# Interface edits in an antibody Fv against a Sulfolobaceae biotin/lipoyl-containing protein

The starting design was an antibody Fv set against the strands and loops of a biotin/lipoyl-containing protein from Sulfolobaceae, possibly a single domain of it. All structures and binding outcomes were computed, and none was measured.

Target sequence: MQVELKVPEDIWPRRRDWGGEVVSVYVKEGNEVNVGDLIAEVEIEKAILKILSQYKGRVVKVLVSEGDKITPGSVIAIIEV

Starting design: VH: QVQLVQSGAEVKKPGSSVKVSCKASGGTFSRSSVSWVRQAPGQGLEWMGWISPVTGNPNYAQKFQGRVIITADESSNTAYMELNSLKSEDTAVYYCAKSGEEEDENGRPHTTSALGIWGQGTMVTVSS VL: DIVLTQTPLSLPVSLGDQASISCRSSQSLLDSDSNIRFHWYLQKPGQSPKLLIYKVSNRASGVPDRFSGSGSGTDFTLKISRVEAEDLGVYFCSQKRFGSPITFGAGTKLELK

This is the structural model for those sequences.
Amino acid sequence: MQVELKVPEDIWPRRRDWGGEVVSVYVKEGNEVNVGDLIAEVEIEKAILKILSQYKGRVVKVLVSEGDKITPGSVIAIIEV
Amino acid sequence: QVQLVQSGAEVKKPGSSVKVSCKASGGTFSRSSVSWVRQAPGQGLEWMGWISPVTGNPNYAQKFQGRVIITADESSNTAYMELNSLKSEDTAVYYCAKSGEEEDENGRPHTTSALGIWGQGTMVTVSS
Amino acid sequence: DIVLTQTPLSLPVSLGDQASISCRSSQSLLDSDSNIRFHWYLQKPGQSPKLLIYKVSNRASGVPDRFSGSGSGTDFTLKISRVEAEDLGVYFCSQKRFGSPITFGAGTKLELK
């Protein structure tokens, strides 16, 4: 079963049009991840948000790179659970 | 080891455009963005912008906004930089470069955040 | 944009000398994740720049230990304990602070007296 690992939507409680930028990606396709593993860091409004895995599984695809713009609900990776 | 191979030197007239290619071999662009940096003869380094080869979203230095177009084709592992309305002061060597990566003991990538991999450079000469 | 000011712009040396190059940032490079994305590059004559030191003090692969980097906040230093002929060229500092465009110092030319 494949699941999408996303930027949390609750960061932008009043607006869905605030964005951020990917500053680091810490996984590649084929990596195994556990719940709580660091997947990426993003900058939103001059703060760094750490994106942690909510799943234990294998990374099937990474959908962002350093420098990419992201918004609430942006998909970071696809995990095979 | 990823290598970046750029297209050959070009001689252009003022007012024209140039498009320089940058092809990755021995790996892919998919984990880090590609930057374009130029260097006029006897001068320092000037960052022009960068692009994600995954999403195709560019970011430009303010100086080049409106004149530069940076694109990428993930399927061919090639990034491009097009500079329009060329002037004699655009005579420079144009480099593509990408972030270096290290892996931790678990095989997880860590970017160095620095430009660790550089193309050989493409000389663009603008003269009448 | 973050301005990086290198000193000196020209550094004449004899082989075997110790060399020191300074780079000052117009603002702090300390990011909220506690990283300092400040780097040194060496460009030898006729070559592309090559990464020398990343994140202040980490030597890139293949860089000899006679090269060391240090600094914090706004003031950074590159040191070469014993200059060799292969070290001659132009040294650039650079930064990649989040939310800012990449910038470079003007360069320091390390050359023989």

Numbering is sequential along each chain. Binder residues are marked HC (heavy chain) or LC (light chain), and unmarked residues belong to the target.

HC CDR-H2 lay against Leu63, Gly67 and Asp68, while CDR-H3 covered Tyr26 to Lys28. LC Phe98 packed on Val23 and Glu43.

## HC S52G, LC S32R and LC G99N

HC Ser52 hydrogen-bonded to Asp68, LC Ser32 grazed Lys46 to Ile48, and LC Gly99 had no steady contact. With these edits, the variant was predicted to be a weaker binder. LC Arg32 bonded to the Lys46 backbone and LC Asn99 to Glu43, but HC Gly52 had no hydroxyl for Asp68, and LC Lys96 lost its salt bridge to Glu66. These losses may have outweighed the gains.

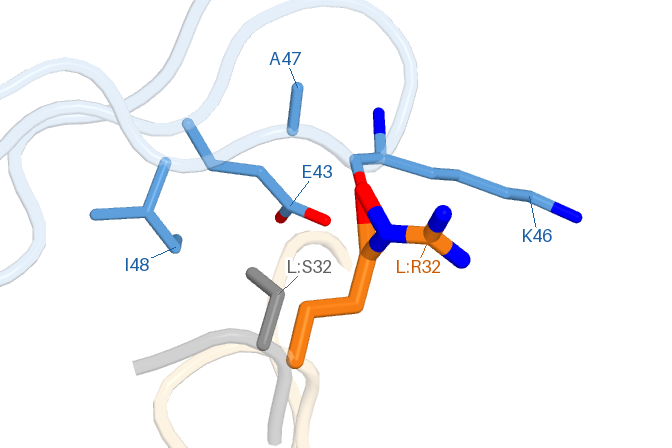
LC S32R beside Glu43 and Lys46 to Ile48, with the old side chain gray, the new one orange and target residues blue. Here and below, any dashes link polar atoms that lie close in one sampled model; some don't hold up in repeat predictions, and the text doesn't count them.

## HC R31N

HC Arg31 packed on Lys28. The prediction for asparagine was reduced binding. HC Asn31 packed on Val62 and hydrogen-bonded to Ser65 and the Val27 backbone, so the contacts did not explain the decline.

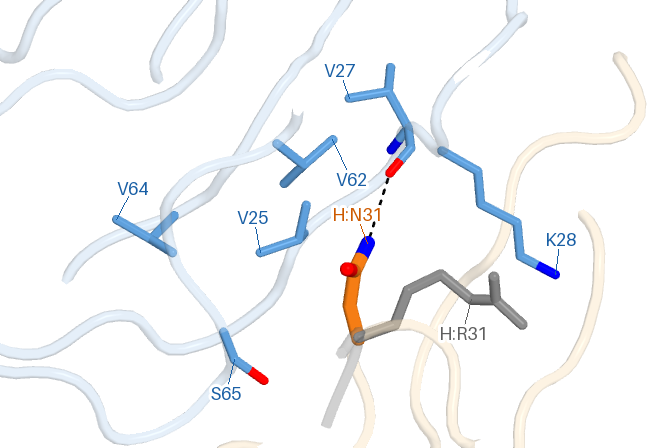
HC R31N near Val27, Lys28, Val62 and Ser65.

## HC P109W

HC Pro109 packed on Tyr26, Val27 and Lys28. Tryptophan improved predicted binding, and this variant became the parent sequence. HC Trp109 itself only brushed the target, but HC Val54 gained packing on Ser65 and HC Thr111 on Glu66, while salt bridges to Lys28 and Glu66 disappeared. Replacing the rigid proline may have let the loops settle differently.

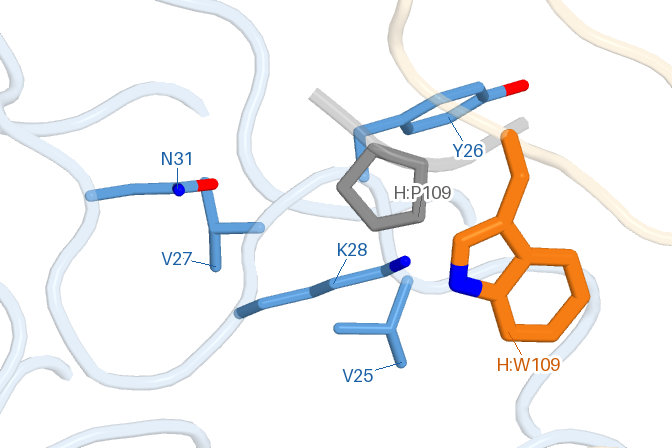
HC P109W beside Val25 to Lys28.

## HC S33R, HC R108Y and LC G99Y

HC Ser33 hydrogen-bonded to Glu66, HC Arg108 contacted Tyr26 and the Leu38 backbone, and the LC Gly99 backbone bonded to Glu21. The modelled hold on the target was about unchanged, and the parent sequence was kept. In a shifted pose, HC Arg33 formed a salt bridge with Asp68, HC Tyr108 stayed on Tyr26, and LC Tyr99 packed on Gly19, Gly20 and Lys69. Lost contacts, including the bond from HC Ser52 to Asp68, perhaps offset these gains.

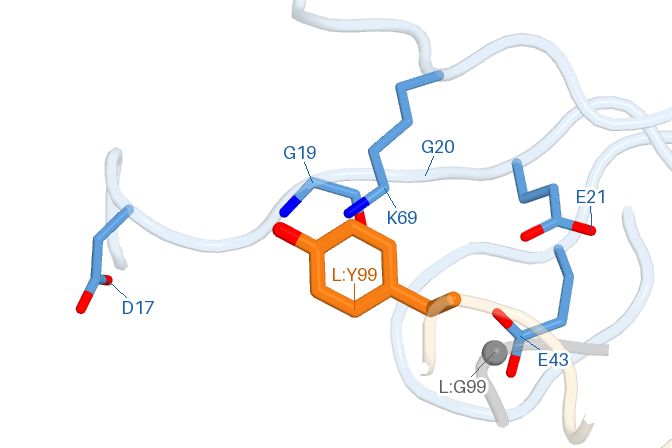
LC G99Y near Gly19, Gly20, Glu21 and Lys69.

## HC P53V and HC W109P

HC Pro53 had no steady contact, and HC Trp109 lightly touched Val25, Tyr26 and Lys28. Predicted binding was far looser than for the parent sequence. No reliable pose emerged. Restoring proline presumably undid the earlier gain, but the starting design had tolerated it, so HC P53V may also have contributed.

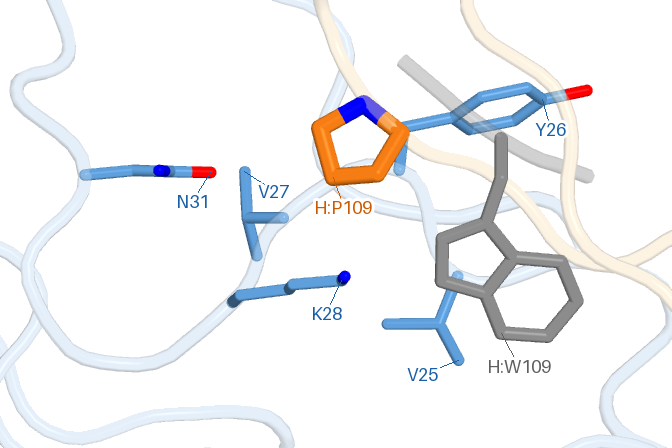
HC W109P near Val25 to Lys28.

## HC S52R, HC T55R and HC W109V

HC Ser52 and HC Thr55 both hydrogen-bonded to Asp68, the serine also to Ser65, while HC Trp109 skimmed the Tyr26 region. The modelled complex seemed far more loosely bound. Its pose was uncertain. Despite their favorable charge, two arginines may have been too bulky for sites held by small hydroxyl residues, though the tryptophan was also gone.

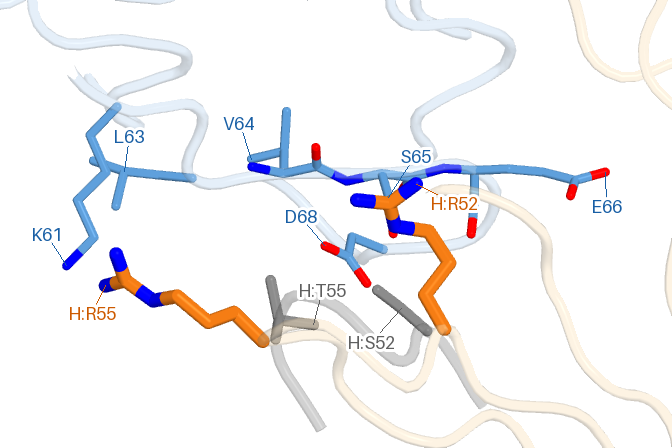
HC S52R and HC T55R laid onto the earlier design's pose, near Ser65 and Asp68.

## HC S33K, HC S99P and LC F98L

HC Ser33 and HC Ser99 hydrogen-bonded to Glu66, and LC Phe98 packed on Glu21, Val23, Glu43 and Glu66. These edits gave a weaker predicted binder. HC Lys33 formed a salt bridge with Asp68, but HC Pro99 made no steady contact and LC Leu98 kept only Val23. Thinner coverage of Glu66 was a plausible cause.

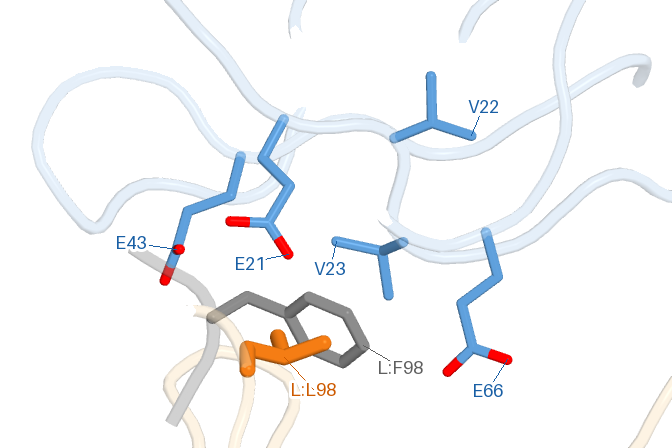
LC F98L among Glu21, Val23, Glu43 and Glu66.

## HC T111Q

HC Thr111 packed on Glu66 and hydrogen-bonded to it and to Ser24. Glutamine was predicted to reduce binding. It still bonded to Glu66 but lost the packing and the Ser24 bond, while HC Ser33 and HC Ser99 each lost a bond to Glu66. The longer side chain probably disturbed this closely fitted cluster.

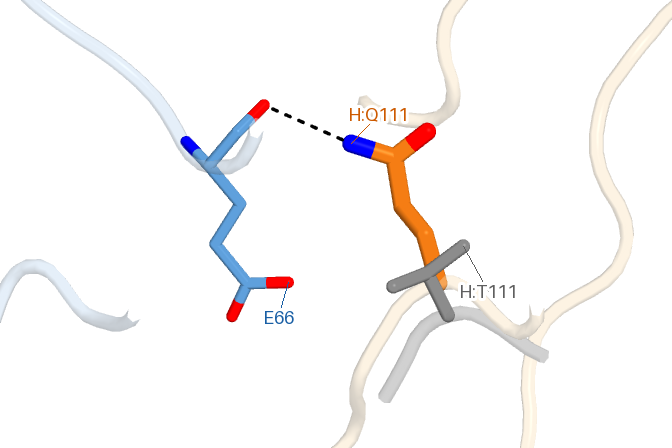
HC T111Q at Glu66, with the old binder laid onto the new pose.

## LC F98I

LC Phe98 spanned Glu21, Val23, Glu43 and Glu66. Isoleucine greatly impaired predicted binding. It kept the first three contacts but not Glu66, and HC Trp50 also lost its packing there. As with leucine, a smaller aliphatic side chain apparently could not match the reach of the flat ring.

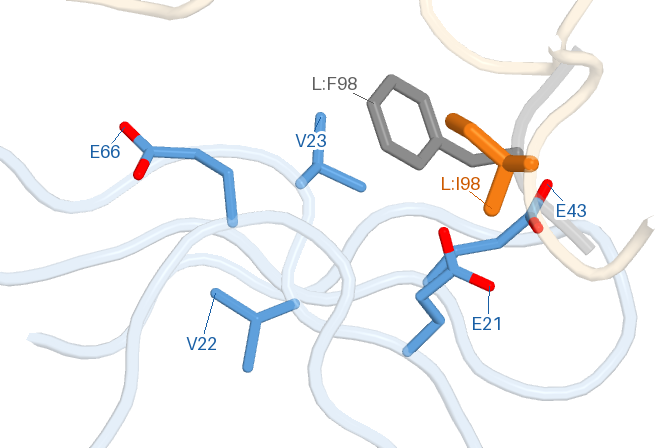
LC F98I among Glu21, Val23, Glu43 and Glu66.

## HC W109P and HC H110Y

HC Trp109 lay at the edge of Tyr26, on which HC His110 packed. The computed hold on the target loosened sharply. No dependable pose was found, as in the other variants that removed HC Trp109. That pattern suggested a structural role for the tryptophan, although each removal came with other edits.

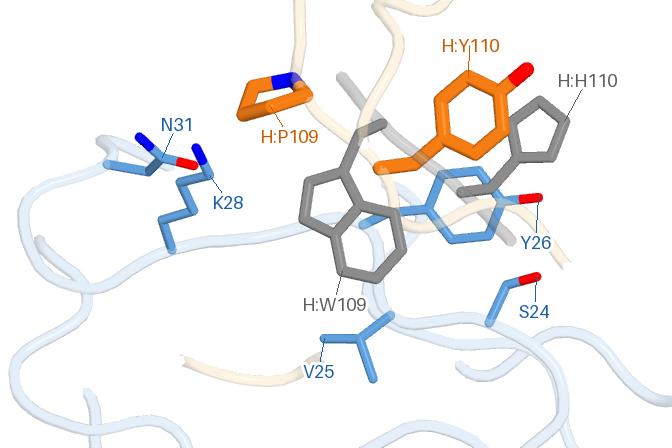
HC W109P and HC H110Y near Ser24, Val25, Tyr26 and Lys28.

## HC T55V and LC S32H

HC Thr55 packed on and hydrogen-bonded to Asp68, and LC Ser32 bonded to the Ile48 backbone. The variant was predicted to be much looser than the parent sequence. The model could not place it with confidence. Valine resembles threonine in shape but lacks the hydroxyl, so a lost Asp68 bond was one possible cause and the bulkier histidine another.

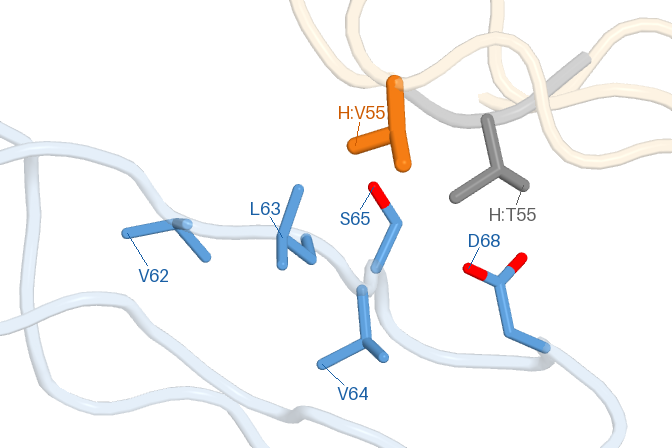
HC T55V near Leu63, Ser65 and Asp68.

## HC S33E, HC S113T and LC G99N

HC Ser33 bonded to Glu66, HC Ser113 grazed it, and the LC Gly99 backbone bonded to Glu21. The predicted complex appeared much more loosely bound. The Fv took a different pose, with LC Asn99 on Gly36 and neither new HC residue in steady contact. Repulsion of HC Glu33 by Glu66 and Asp68 may have displaced it.

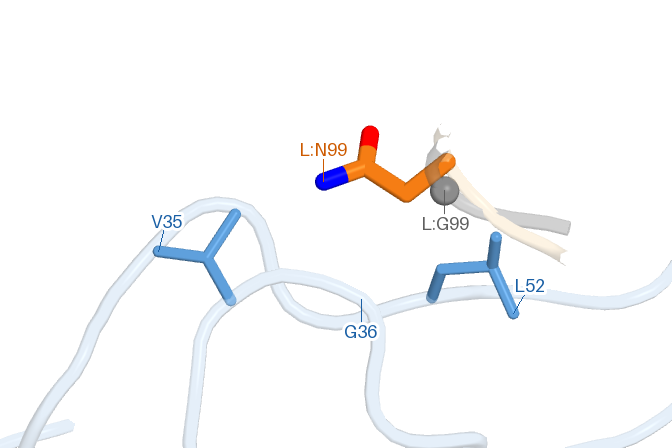
LC G99N near Val35, Gly36 and Leu52, with the old binder laid onto the new pose.

## HC V54F

HC Val54 packed on Leu63 and Ser65. Swapping in phenylalanine gave a weaker binder in the prediction. The ring only brushed Ser65, the pose shifted, and HC Trp50 and HC Thr55 lost packing on Glu66 and Asp68, respectively. A large, wholly nonpolar ring seemed to fit this site poorly.

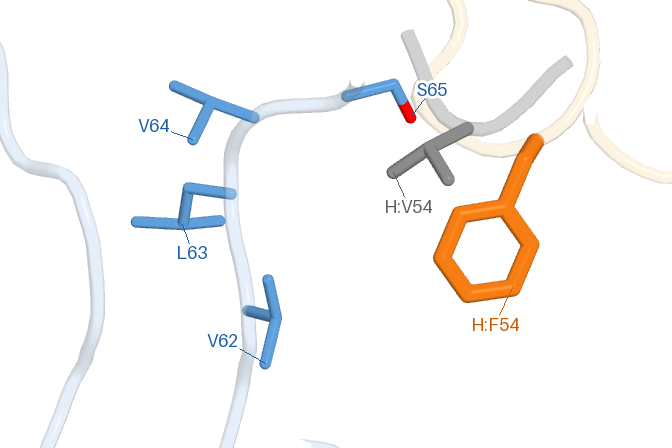
HC V54F beside Val62 to Ser65.

## HC R31N and HC V54H

In the parent sequence, HC Arg31 formed a salt bridge with Glu29 and packed on Val62, while HC Val54 rested on Leu63 and Ser65. The pair was predicted to enhance binding greatly and was carried forward. HC Asn31 packed on Val25 and bonded to the Val27 and Glu66 backbones. HC His54 packed along Val62 to Ser65, where its smaller, polar ring may have fitted better than phenylalanine. HC Ser30 and HC Glu101 also engaged Lys28.

HC R31N alone had lowered predicted binding in the starting design, so its value probably depended on HC His54, HC Trp109 or both. HC V54H was never tested alone.

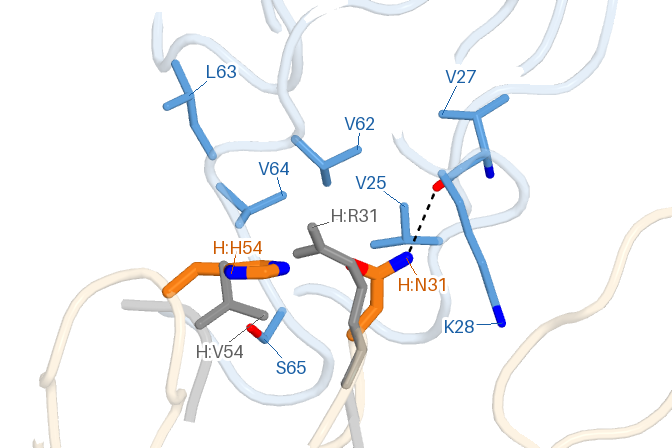
HC R31N and HC V54H near Val25, Val27, Lys28 and Val62 to Ser65.

## HC P53L, HC T55S and LC D31E

HC Pro53 now packed on Ser65, HC Thr55 packed on and bonded to Asp68, and LC Asp31 rested on Ile48. These edits improved predicted binding and were retained. HC Ser55 kept the Asp68 bond, LC Glu31 stayed on Ile48, and HC Leu53 only grazed Ser65. HC Asn59 gained packing on Lys69, and HC Arg108 bonded to the target's Asn31. The gain may have come from small loop adjustments and could not be assigned to one edit.

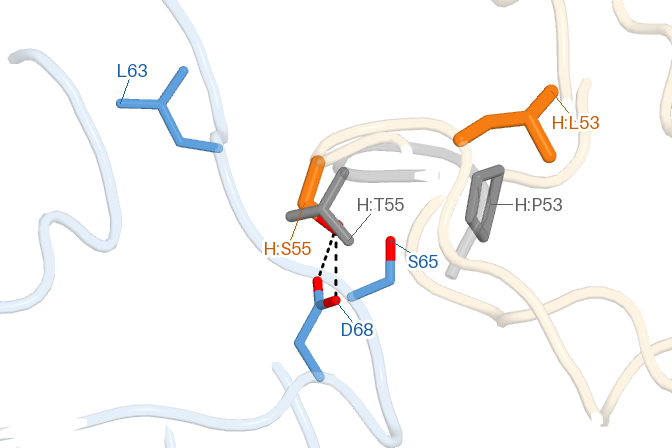
HC T55S and HC P53L near Leu63, Ser65 and Asp68.

## What the target favored

The best design carried HC R31N, P53L, V54H, T55S and P109W, together with LC D31E. It had a confidently modelled interface and far stronger predicted binding than the starting design.

Final design: VH: QVQLVQSGAEVKKPGSSVKVSCKASGGTFSNSSVSWVRQAPGQGLEWMGWISLHSGNPNYAQKFQGRVIITADESSNTAYMELNSLKSEDTAVYYCAKSGEEEDENGRWHTTSALGIWGQGTMVTVSS VL: DIVLTQTPLSLPVSLGDQASISCRSSQSLLESDSNIRFHWYLQKPGQSPKLLIYKVSNRASGVPDRFSGSGSGTDFTLKISRVEAEDLGVYFCSQKRFGSPITFGAGTKLELK

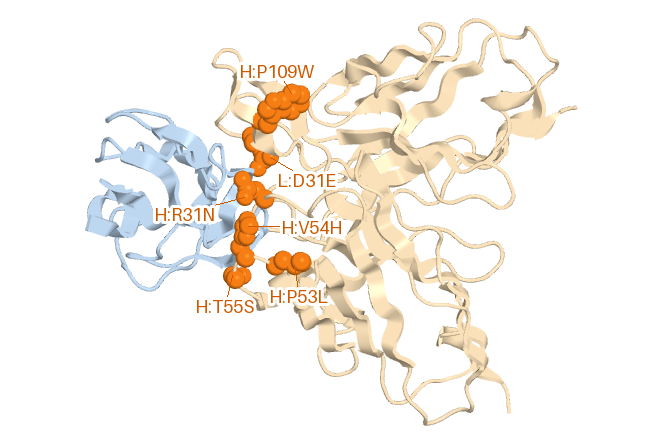
The final complex, with the target pale blue, the binder pale orange and side chains that differ from the start as orange spheres.

The predictions favored small hydroxyl residues around Ser65, Glu66 and Asp68, at HC positions 33, 52, 55, 99 and 111. They also favored aromatic packing on Glu66 from HC Trp50 and LC Phe98, the latter extending to Glu21, Val23 and Glu43. The Val25 to Lys28 and Val62 to Ser65 stretches suited HC Asn31 paired with HC His54, alongside HC Trp109, whose benefit seemed indirect.

The predictions argued against aliphatic replacements for LC Phe98, phenylalanine at HC 54 and glutamine at HC 111. Combined edits also cautioned against an acid at HC 33, removing HC Trp109, or losing the hydroxyls facing Asp68. New salt bridges to Asp68 did not bring better predicted binding in the variants that formed them.